A minibinder against the bacterial enzyme LpxI

The starting design was a 79-residue minibinder that lay along an exposed strand of its target, the UDP-2,3-diacylglucosamine diphosphatase LpxI. All structures and outcomes were computed rather than measured, with each effect read from a comparison of predicted interface scores.

Target, possibly a single domain: MTGSKLGLIAGGGELPQAVAQRCEAEGRGVYIVRLDGFADPHLTRWPGDDFGMAQIGAILKALKSNGCGAVCLAGIVSRPDFKTLKPDFKGATLLPGIVAAAAKGDDALLRKILSVFEAEGF

Starting design: MARLVRLDDGRVVAELRDVSVDEVIERAKEFFGEEDGVDPEEITREEAIERLVDLLLDGYAILVEGDDGFLIFLYLRRR

Predicted structure:
Amino acid sequence: MTGSKLGLIAGGGELPQAVAQRCEAEGRGVYIVRLDGFADPHLTRWPGDDFGMAQIGAILKALKSNGCGAVCLAGIVSRPDFKTLKPDFKGATLLPGIVAAAAKGDDALLRKILSVFEAEGF
Amino acid sequence: MARLVRLDDGRVVAELRDVSVDEVIERAKEFFGEEDGVDPEEITREEAIERLVDLLLDGYAILVEGDDGFLIFLYLRRR
Repeated sequence: MTGSKLGLIAGGGELPQAVAQRCEAEGRGVYIVRLDGFADPHLTRWPGDDFGMAQIGAILKALKSNGCGAVCLAGIVSRPDFKTLKPDFKGATLLPGIVAAAAKGDDALLRKILSVFEAEGF
Repeated sequence: MARLVRLDDGRVVAELRDVSVDEVIERAKEFFGEEDGVDPEEITREEAIERLVDLLLDGYAILVEGDDGFLIFLYLRRR
């Protein structure tokens, strides 16, 4: 039972590293989901794996398999080219709703992201 | 148009010209300087980053959505 281990979903920039360093300083376990094409290579210093941003089911499974009790999303991701995304089944199911929420504005997108994680027990 | 938004009530905290870490950090310096009563230039880049991490882990979320991409900071605790 390690409900405090942090699953860090990382885009680009300095903030994902800062979060991981904070966890290390506090002795908190961290597992990093490095988003392909966005995450800084320096993040390989911590335990983690690479995932495509549309591989939502695989990401959720990895977070659970690694015993993460909390999830943090941090970093920059480019607006996706939906024609080139390769979603898994969960991603294909959720992606239309995420796209619709993004078109409505920042608040709708945040609520959609929260609902996805809440449905998975986070 | 990109916006820095506080998660708990959706309040727009700042508007940003682009989606970049540098822009978010500069707006954060302005925000933290106002709260502390100091010149934003007195807040270092590293200090601003550490304080942003504090907010994220304290349960705030920051989403910046622009035409070119997203900058996402969101912390969720498993129940």

The binder's fourth strand, around Phe70 to Leu76, paired backbone to backbone with the target's Val71 to Val77. Its side chains pointed alternately to either side, meeting the target's Leu109 and Leu114 on one and Leu15 on the other. The binder's second helix rested against the target's Glu14 to Arg22. Mutations below are always in the binder, and each variant was built on the current lead, initially the starting design.

Leu74→Tyr replaced a fourth-strand residue that touched the target's Leu73 and Leu114. The variant scored level with the starting design and was set aside. Tyrosine kept the backbone pairing and the Leu114 contact, suggesting that a ring fitted here but added little.

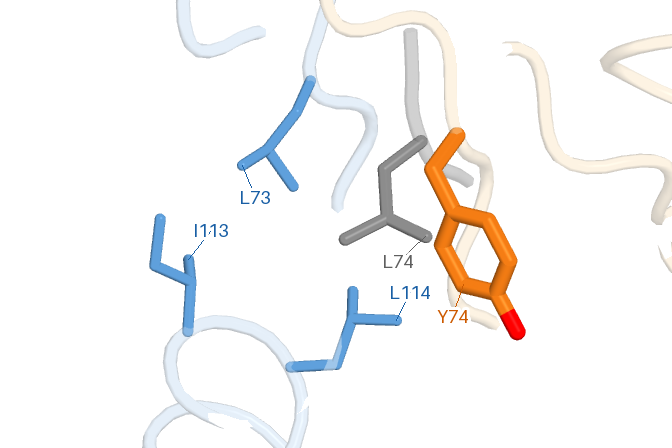
Leu74→Tyr beside the target's Leu73, Ile113 and Leu114, with the old side chain gray, the new one orange and target residues blue. The close-ups each come from a single predicted structure, whose polar contacts are dashed; the text goes by what most predictions agree on, which may be fewer bonds.

Arg3→Met, Arg45→Glu and Ile49→Val came together. Arg3, in the first strand, had formed a salt bridge with the target's Asp106, while in the second helix Arg45 bridged to its Glu14 and Ile49 touched its Glu14 and Leu15. This variant scored below the lead and was dropped. No reliable pose emerged. Lost salt bridges and a carboxylate facing Glu14 were plausible causes, though no mutation was isolated.

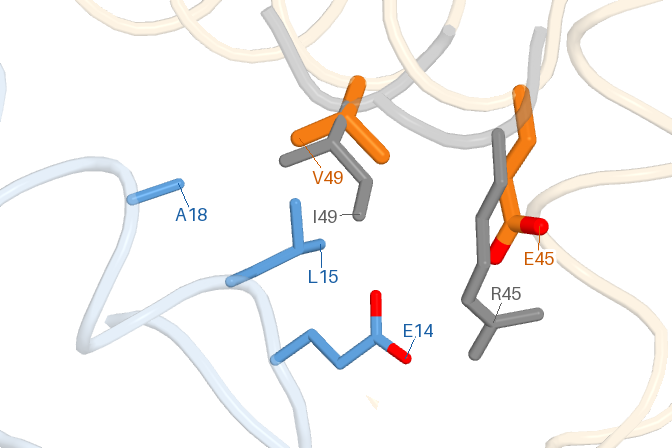
Ile49→Val and Arg45→Glu near the target's Glu14, Leu15 and Ala18.

Leu57→Phe altered a second-helix residue that only grazed the target's Arg22. It scored above the lead and took its place. The ring now lay against Arg22, and the binder's Tyr75 gained packing with the target's Arg28. A broad aromatic face probably suited arginine's long chain and flat guanidinium group better than leucine had.

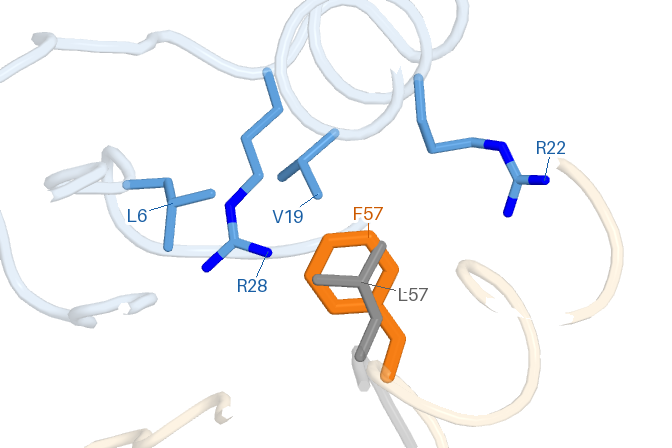
Leu57→Phe with the target's Leu6, Val19, Arg22 and Arg28.

Arg45→Lys was paired with Leu76→Thr, changing the partner of the target's Glu14 and a strand residue that touched its Leu114 and Phe117. The score hardly moved, and the lead stood. Lysine preserved the salt bridge, while threonine kept the backbone bond to the target's Val71 but lost the packing. That packing appeared dispensable in this combination.

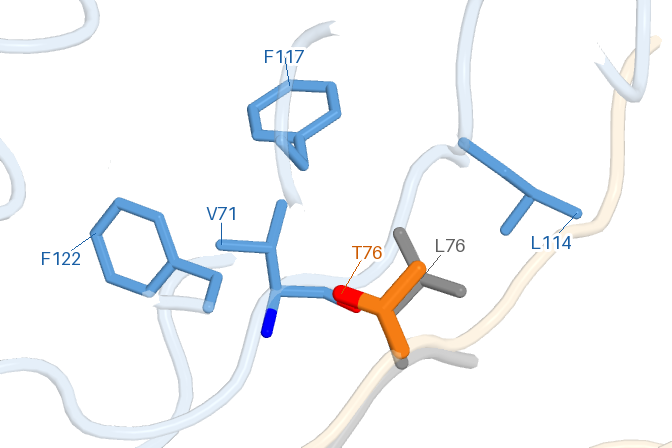
Leu76→Thr with the target's Val71, Leu114, Phe117 and Phe122.

Another variant combined Arg3→Ala, Val53→Asp and Leu63→Arg. In the lead, Arg3 bridged to the target's Asp107, helical Val53 touched its Ala18 and Arg22, and Leu63 of the third strand met its Leu109 and Leu110. The result fell far below the lead and was discarded. Its placement on the target was uncertain, probably because charges had entered nonpolar contacts just as a salt bridge was removed.

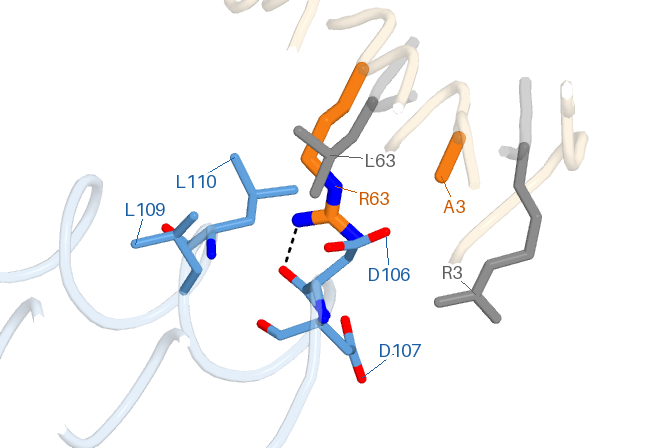
Leu63→Arg and Arg3→Ala near the target's Asp106, Asp107, Leu109 and Leu110.

Met1→Arg, Asp67→Asn and Leu74→Ile followed. The N-terminal Met1 had touched the target's Asp106, loop residue Asp67 had a backbone hydrogen bond to its Arg79, and Leu74 met its Leu110, Ile113 and Leu114. The trio scored below the lead and was not kept. Arg1 scarcely reached Asp106, Asn67 held no steady contact, and Ile74 retained only backbone pairing. The binder's Glu65 also came close to the like-charged Asp106, so the cause could not be assigned.

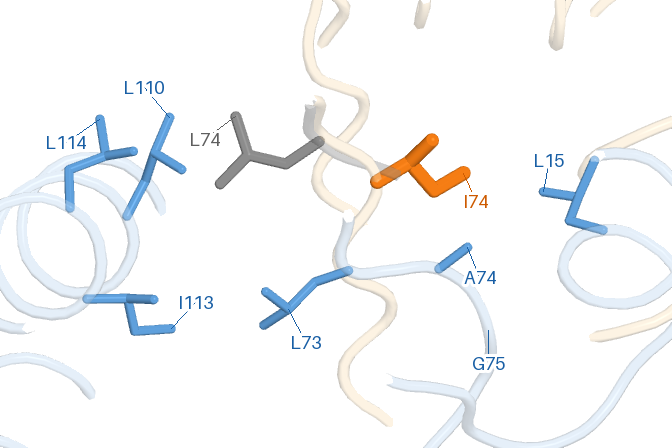
Leu74→Ile with the target's Leu73, Leu110, Ile113 and Leu114.

Phe70→Gly and Ile72→Asp both fell in the pairing strand. Phe70 had packed against the target's Val77, Arg79, Ala102 and Leu109, and Ile72 against its Leu73. Scoring far below the lead, the variant was abandoned. It had no dependable pose. Removing a ring and burying a carboxylate likely spoiled the nonpolar contact, and both new residues are also poor strand formers.

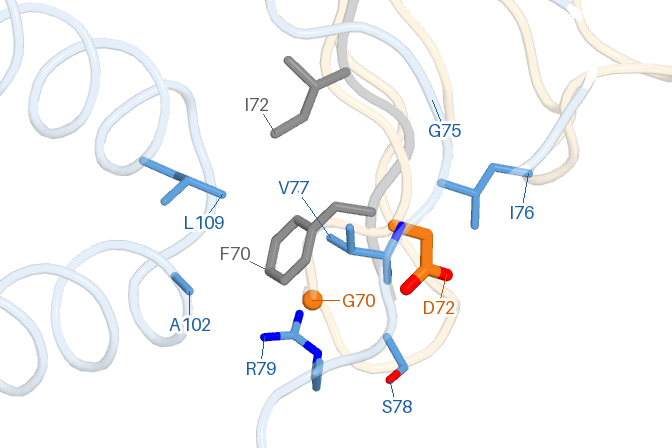
Phe70→Gly and Ile72→Asp, laid onto the lead's pose, with the target's Gly75, Val77, Arg79, Ala102 and Leu109.

Phe73→Val and Arg78→Trp changed a strand residue touching the target's Leu15, Val19 and Ala74, and a tail residue touching its Gly69, Gly121 and Phe122. The pair came in below the lead, which was retained. Val73 made only faint contact, whereas Trp78 spread across the target's Cys68 to Val71 as well as Gly121 and Phe122. The binder's Phe70 and Tyr75 each lost some packing, hinting that the bulkier tail shifted the strand, although the mutations were not tested apart.

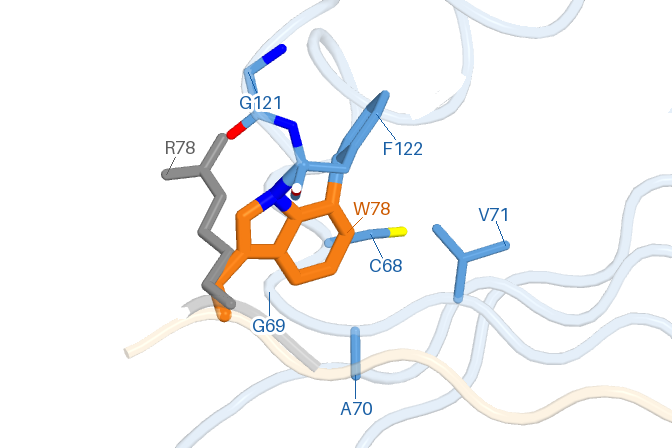
Arg78→Trp with the target's Cys68, Gly69, Ala70, Val71, Gly121 and Phe122.

Phe70→Trp enlarged the ring lying among the target's Val77, Arg79, Ala102 and Leu109. It scored on a par with the lead and was not adopted. Tryptophan touched the same residues, so its extra area apparently found nothing new to cover.

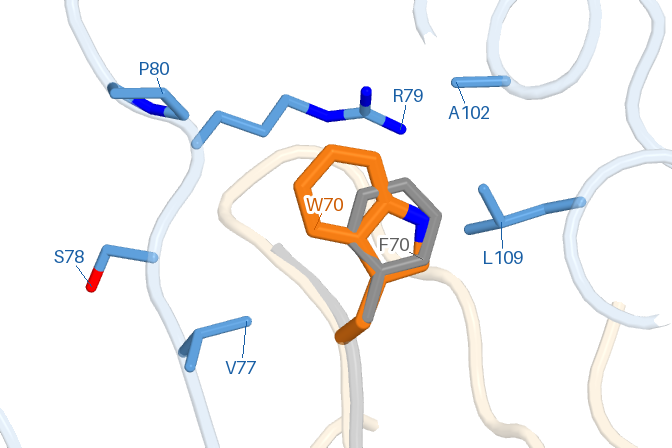
Phe70→Trp with the target's Val77, Arg79, Ala102 and Leu109.

Val21→Pro and Gly69→Glu were made together. Val21, in the first helix, had rested on the target's Ile76, and Gly69, at the start of the fourth strand, had skimmed its Val77 to Arg79. The variant scored above the lead and succeeded it. Both new residues touched Ile76. The binder's Ile25 now reached the target's Glu14 and Leu15, and its Asp22 no longer crowded Glu14. A better-seated first helix may have accounted for the gain.

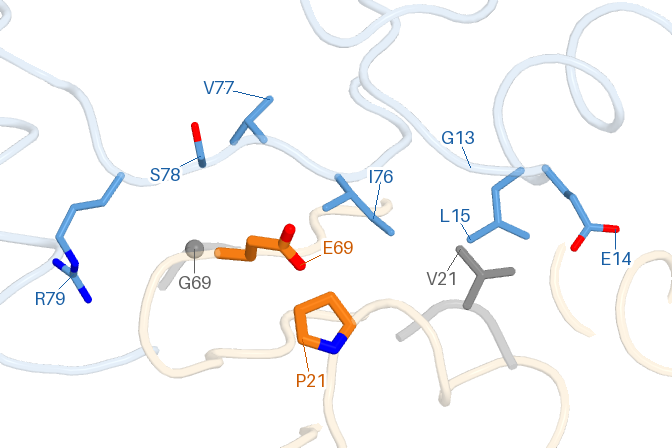
Gly69→Glu and Val21→Pro with the target's Glu14, Leu15, Ile76 and Arg79.

Phe70→Trp was tried on this new lead, where Phe70 touched the target's Arg79, Ala102 and Leu109. The scores were about equal, leaving the lead unchanged. Tryptophan added contact with the target's Ser78, and the binder's Asp68 gained a salt bridge to the target's Arg79. Either ring seemed adequate.

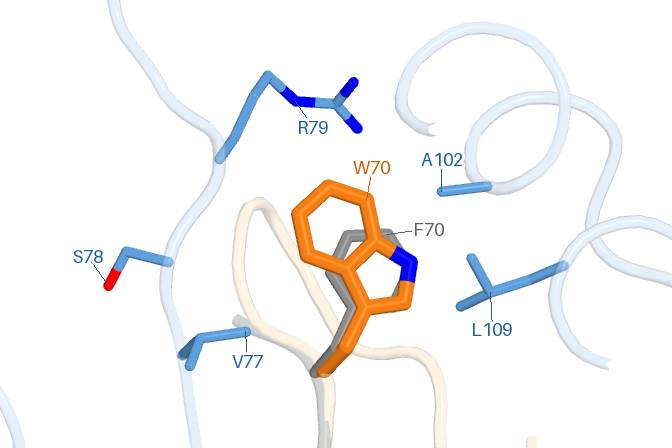
Phe70→Trp with the target's Val77, Ser78, Arg79, Ala102 and Leu109.

Leu63→Met accompanied Phe70→Tyr. Leu63 by then only brushed the target's Asp106 and Leu109, while Phe70 sat as before. This variant scored neither above nor below the lead and was left behind. Methionine reached the target's Leu109 and Leu110, and tyrosine added hydrogen bonds to its Arg79 and the Ala102 backbone. Those bonds may merely have replaced bonds to water.

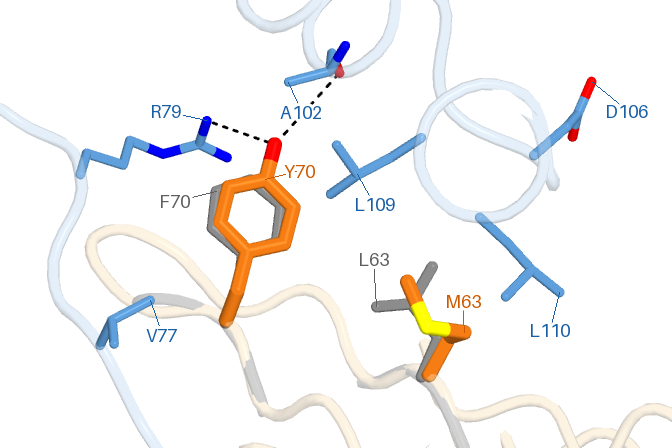
Phe70→Tyr and Leu63→Met with the target's Arg79, Ala102, Leu109 and Leu110.

Ile72→Leu, Leu74→Ile and Leu76→Phe reshaped one face of the pairing strand, which had covered the target's Val71, Leu73, Leu110, Leu114 and Phe117. The score stayed near that of the lead, and none was carried forward. Each new side chain reached the target's Ile113 and the backbone pairing held, suggesting that this surface accepted varied hydrophobic shapes.

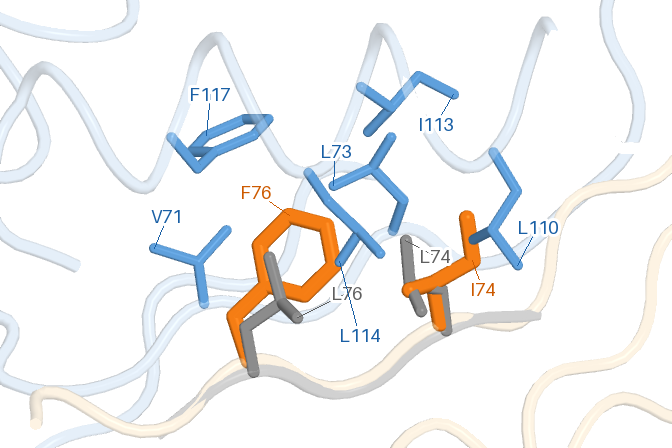
Leu76→Phe and Leu74→Ile with the target's Val71, Leu73, Leu110, Ile113, Leu114 and Phe117.

Glu69→Gly, Phe70→Trp and Arg77→Pro formed another set. Glu69 had touched the target's Ile76, Phe70 its Arg79, Ala102 and Leu109, and Arg77 in the tail had barely met its Gly69 and Ala70. The set scored above the lead and was adopted. The restored glycine gave up the Ile76 contact, Trp70 kept the ring's partners, and Pro77 stayed peripheral. The binder's Gly66 regained a backbone bond to the target's Arg79. Since tryptophan alone had made no difference, a freer turn or a stiffer tail probably contributed.

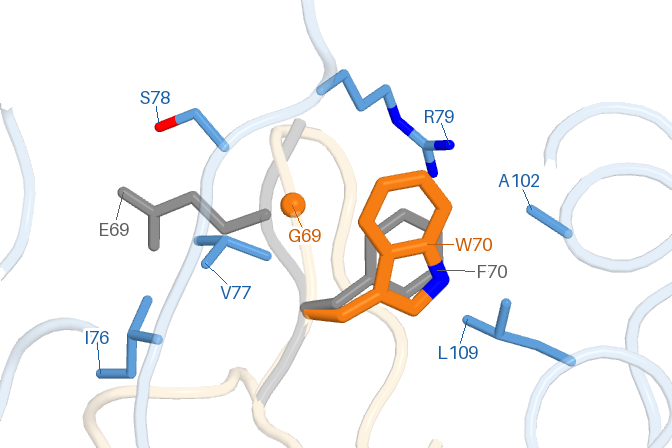
Phe70→Trp and Glu69→Gly with the target's Ile76, Val77, Arg79, Ala102 and Leu109.

Asp22→Arg was combined with Leu74→Ala. The binder's Asp22, in the first helix, had just reached the target's Ile76, and Leu74 had packed against its Leu110 and Leu114. The variant scored above the lead and replaced it. The new arginine remained marginal and alanine kept only the backbone pairing, while the binder's Leu7 gained contact with Leu114. These contacts did not explain the gain, though a positive charge in the region of the target's Glu14 may have helped.

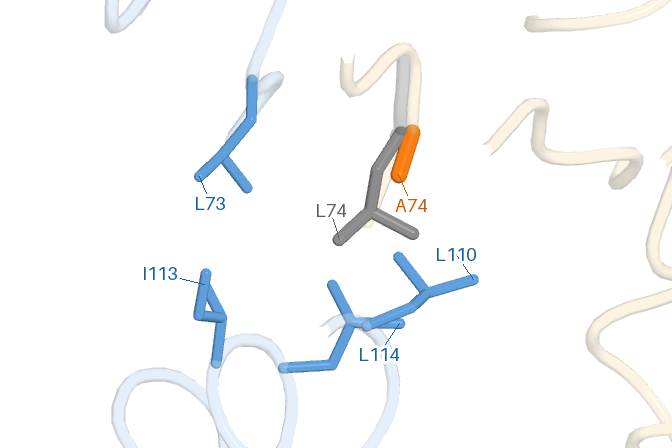
Leu74→Ala with the target's Leu73, Leu110, Ile113 and Leu114.

Leu56→Val, Phe73→Val and Arg78→Pro were introduced together. Leu56, in the second helix, had touched the target's Cys72, Phe73 its Leu15, Val19 and Ala74, and Arg78 its Ser4 and Gly69. This combination scored above the lead and was kept. Val56 largely withdrew from Cys72, Val73 kept Ala74, and Pro78 lay against Ser4 and Ala70. The binder's Phe57 now packed against the target's Val19 and Arg22, perhaps using room freed by its smaller neighbors. Val73 had earlier scored below the lead when paired with Trp78, so its setting appeared to matter.

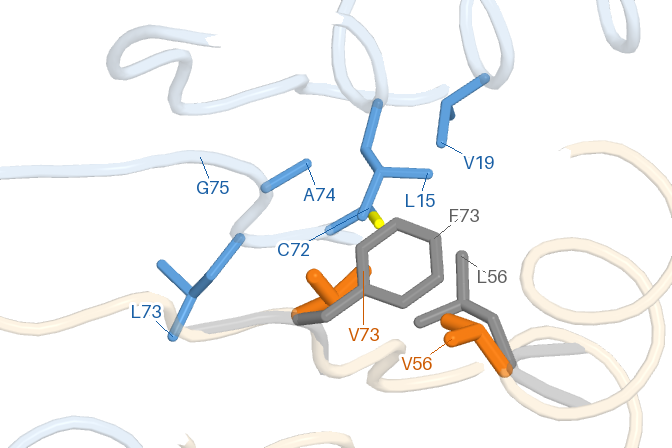
Phe73→Val and Leu56→Val with the target's Leu15, Val19, Cys72 and Ala74.

That variant was the best overall, scoring far above the starting design with a confidently predicted interface. It carried Val21→Pro, Asp22→Arg, Leu56→Val, Leu57→Phe, Phe70→Trp, Phe73→Val, Leu74→Ala, Arg77→Pro and Arg78→Pro.

Final design: MARLVRLDDGRVVAELRDVSPREVIERAKEFFGEEDGVDPEEITREEAIERLVDLVFDGYAILVEGDDGWLIVAYLPPR

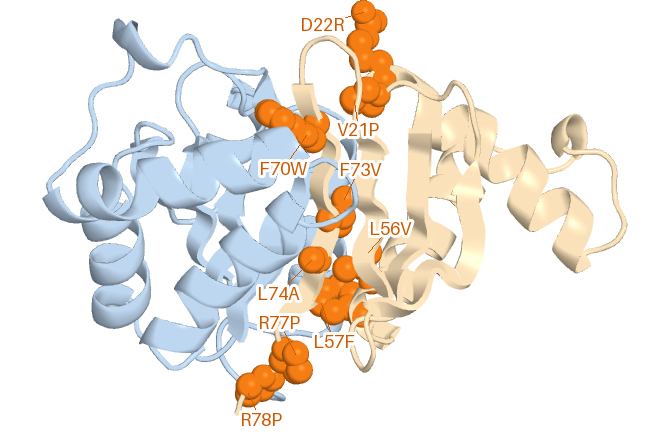
The final complex, with the target pale blue, the binder pale orange and side chains that differ from the start as orange spheres.

For this target, the predictions favored a strand paired with its Val71 to Val77, flanked by nonpolar packing. Binder position 70 accepted any of phenylalanine, tyrosine and tryptophan against the target's Ala102 and Leu109, and position 72 took isoleucine or leucine. Positions 74 and 76 tolerated varied sizes, with their backbone bonds persisting throughout. In the second helix, the predictions favored nonpolar residues at 49 and 53 and phenylalanine at 57 beside the target's Arg22, the only gain traced to a single mutation. Positive residues at 3 and 45, facing the target's Asp106 and Glu14, were present in every lead. Prolines at 21, 77 and 78 and smaller side chains at 56, 73 and 74 were favored, but only within combinations.

The changes to avoid were also inferred from combinations: charges at nonpolar positions 53, 63 and 72, an acid facing the target's Glu14, loss of Arg3 or of the ring at 70, and possibly tryptophan at 78. Added contacts alone did not reliably improve predicted binding.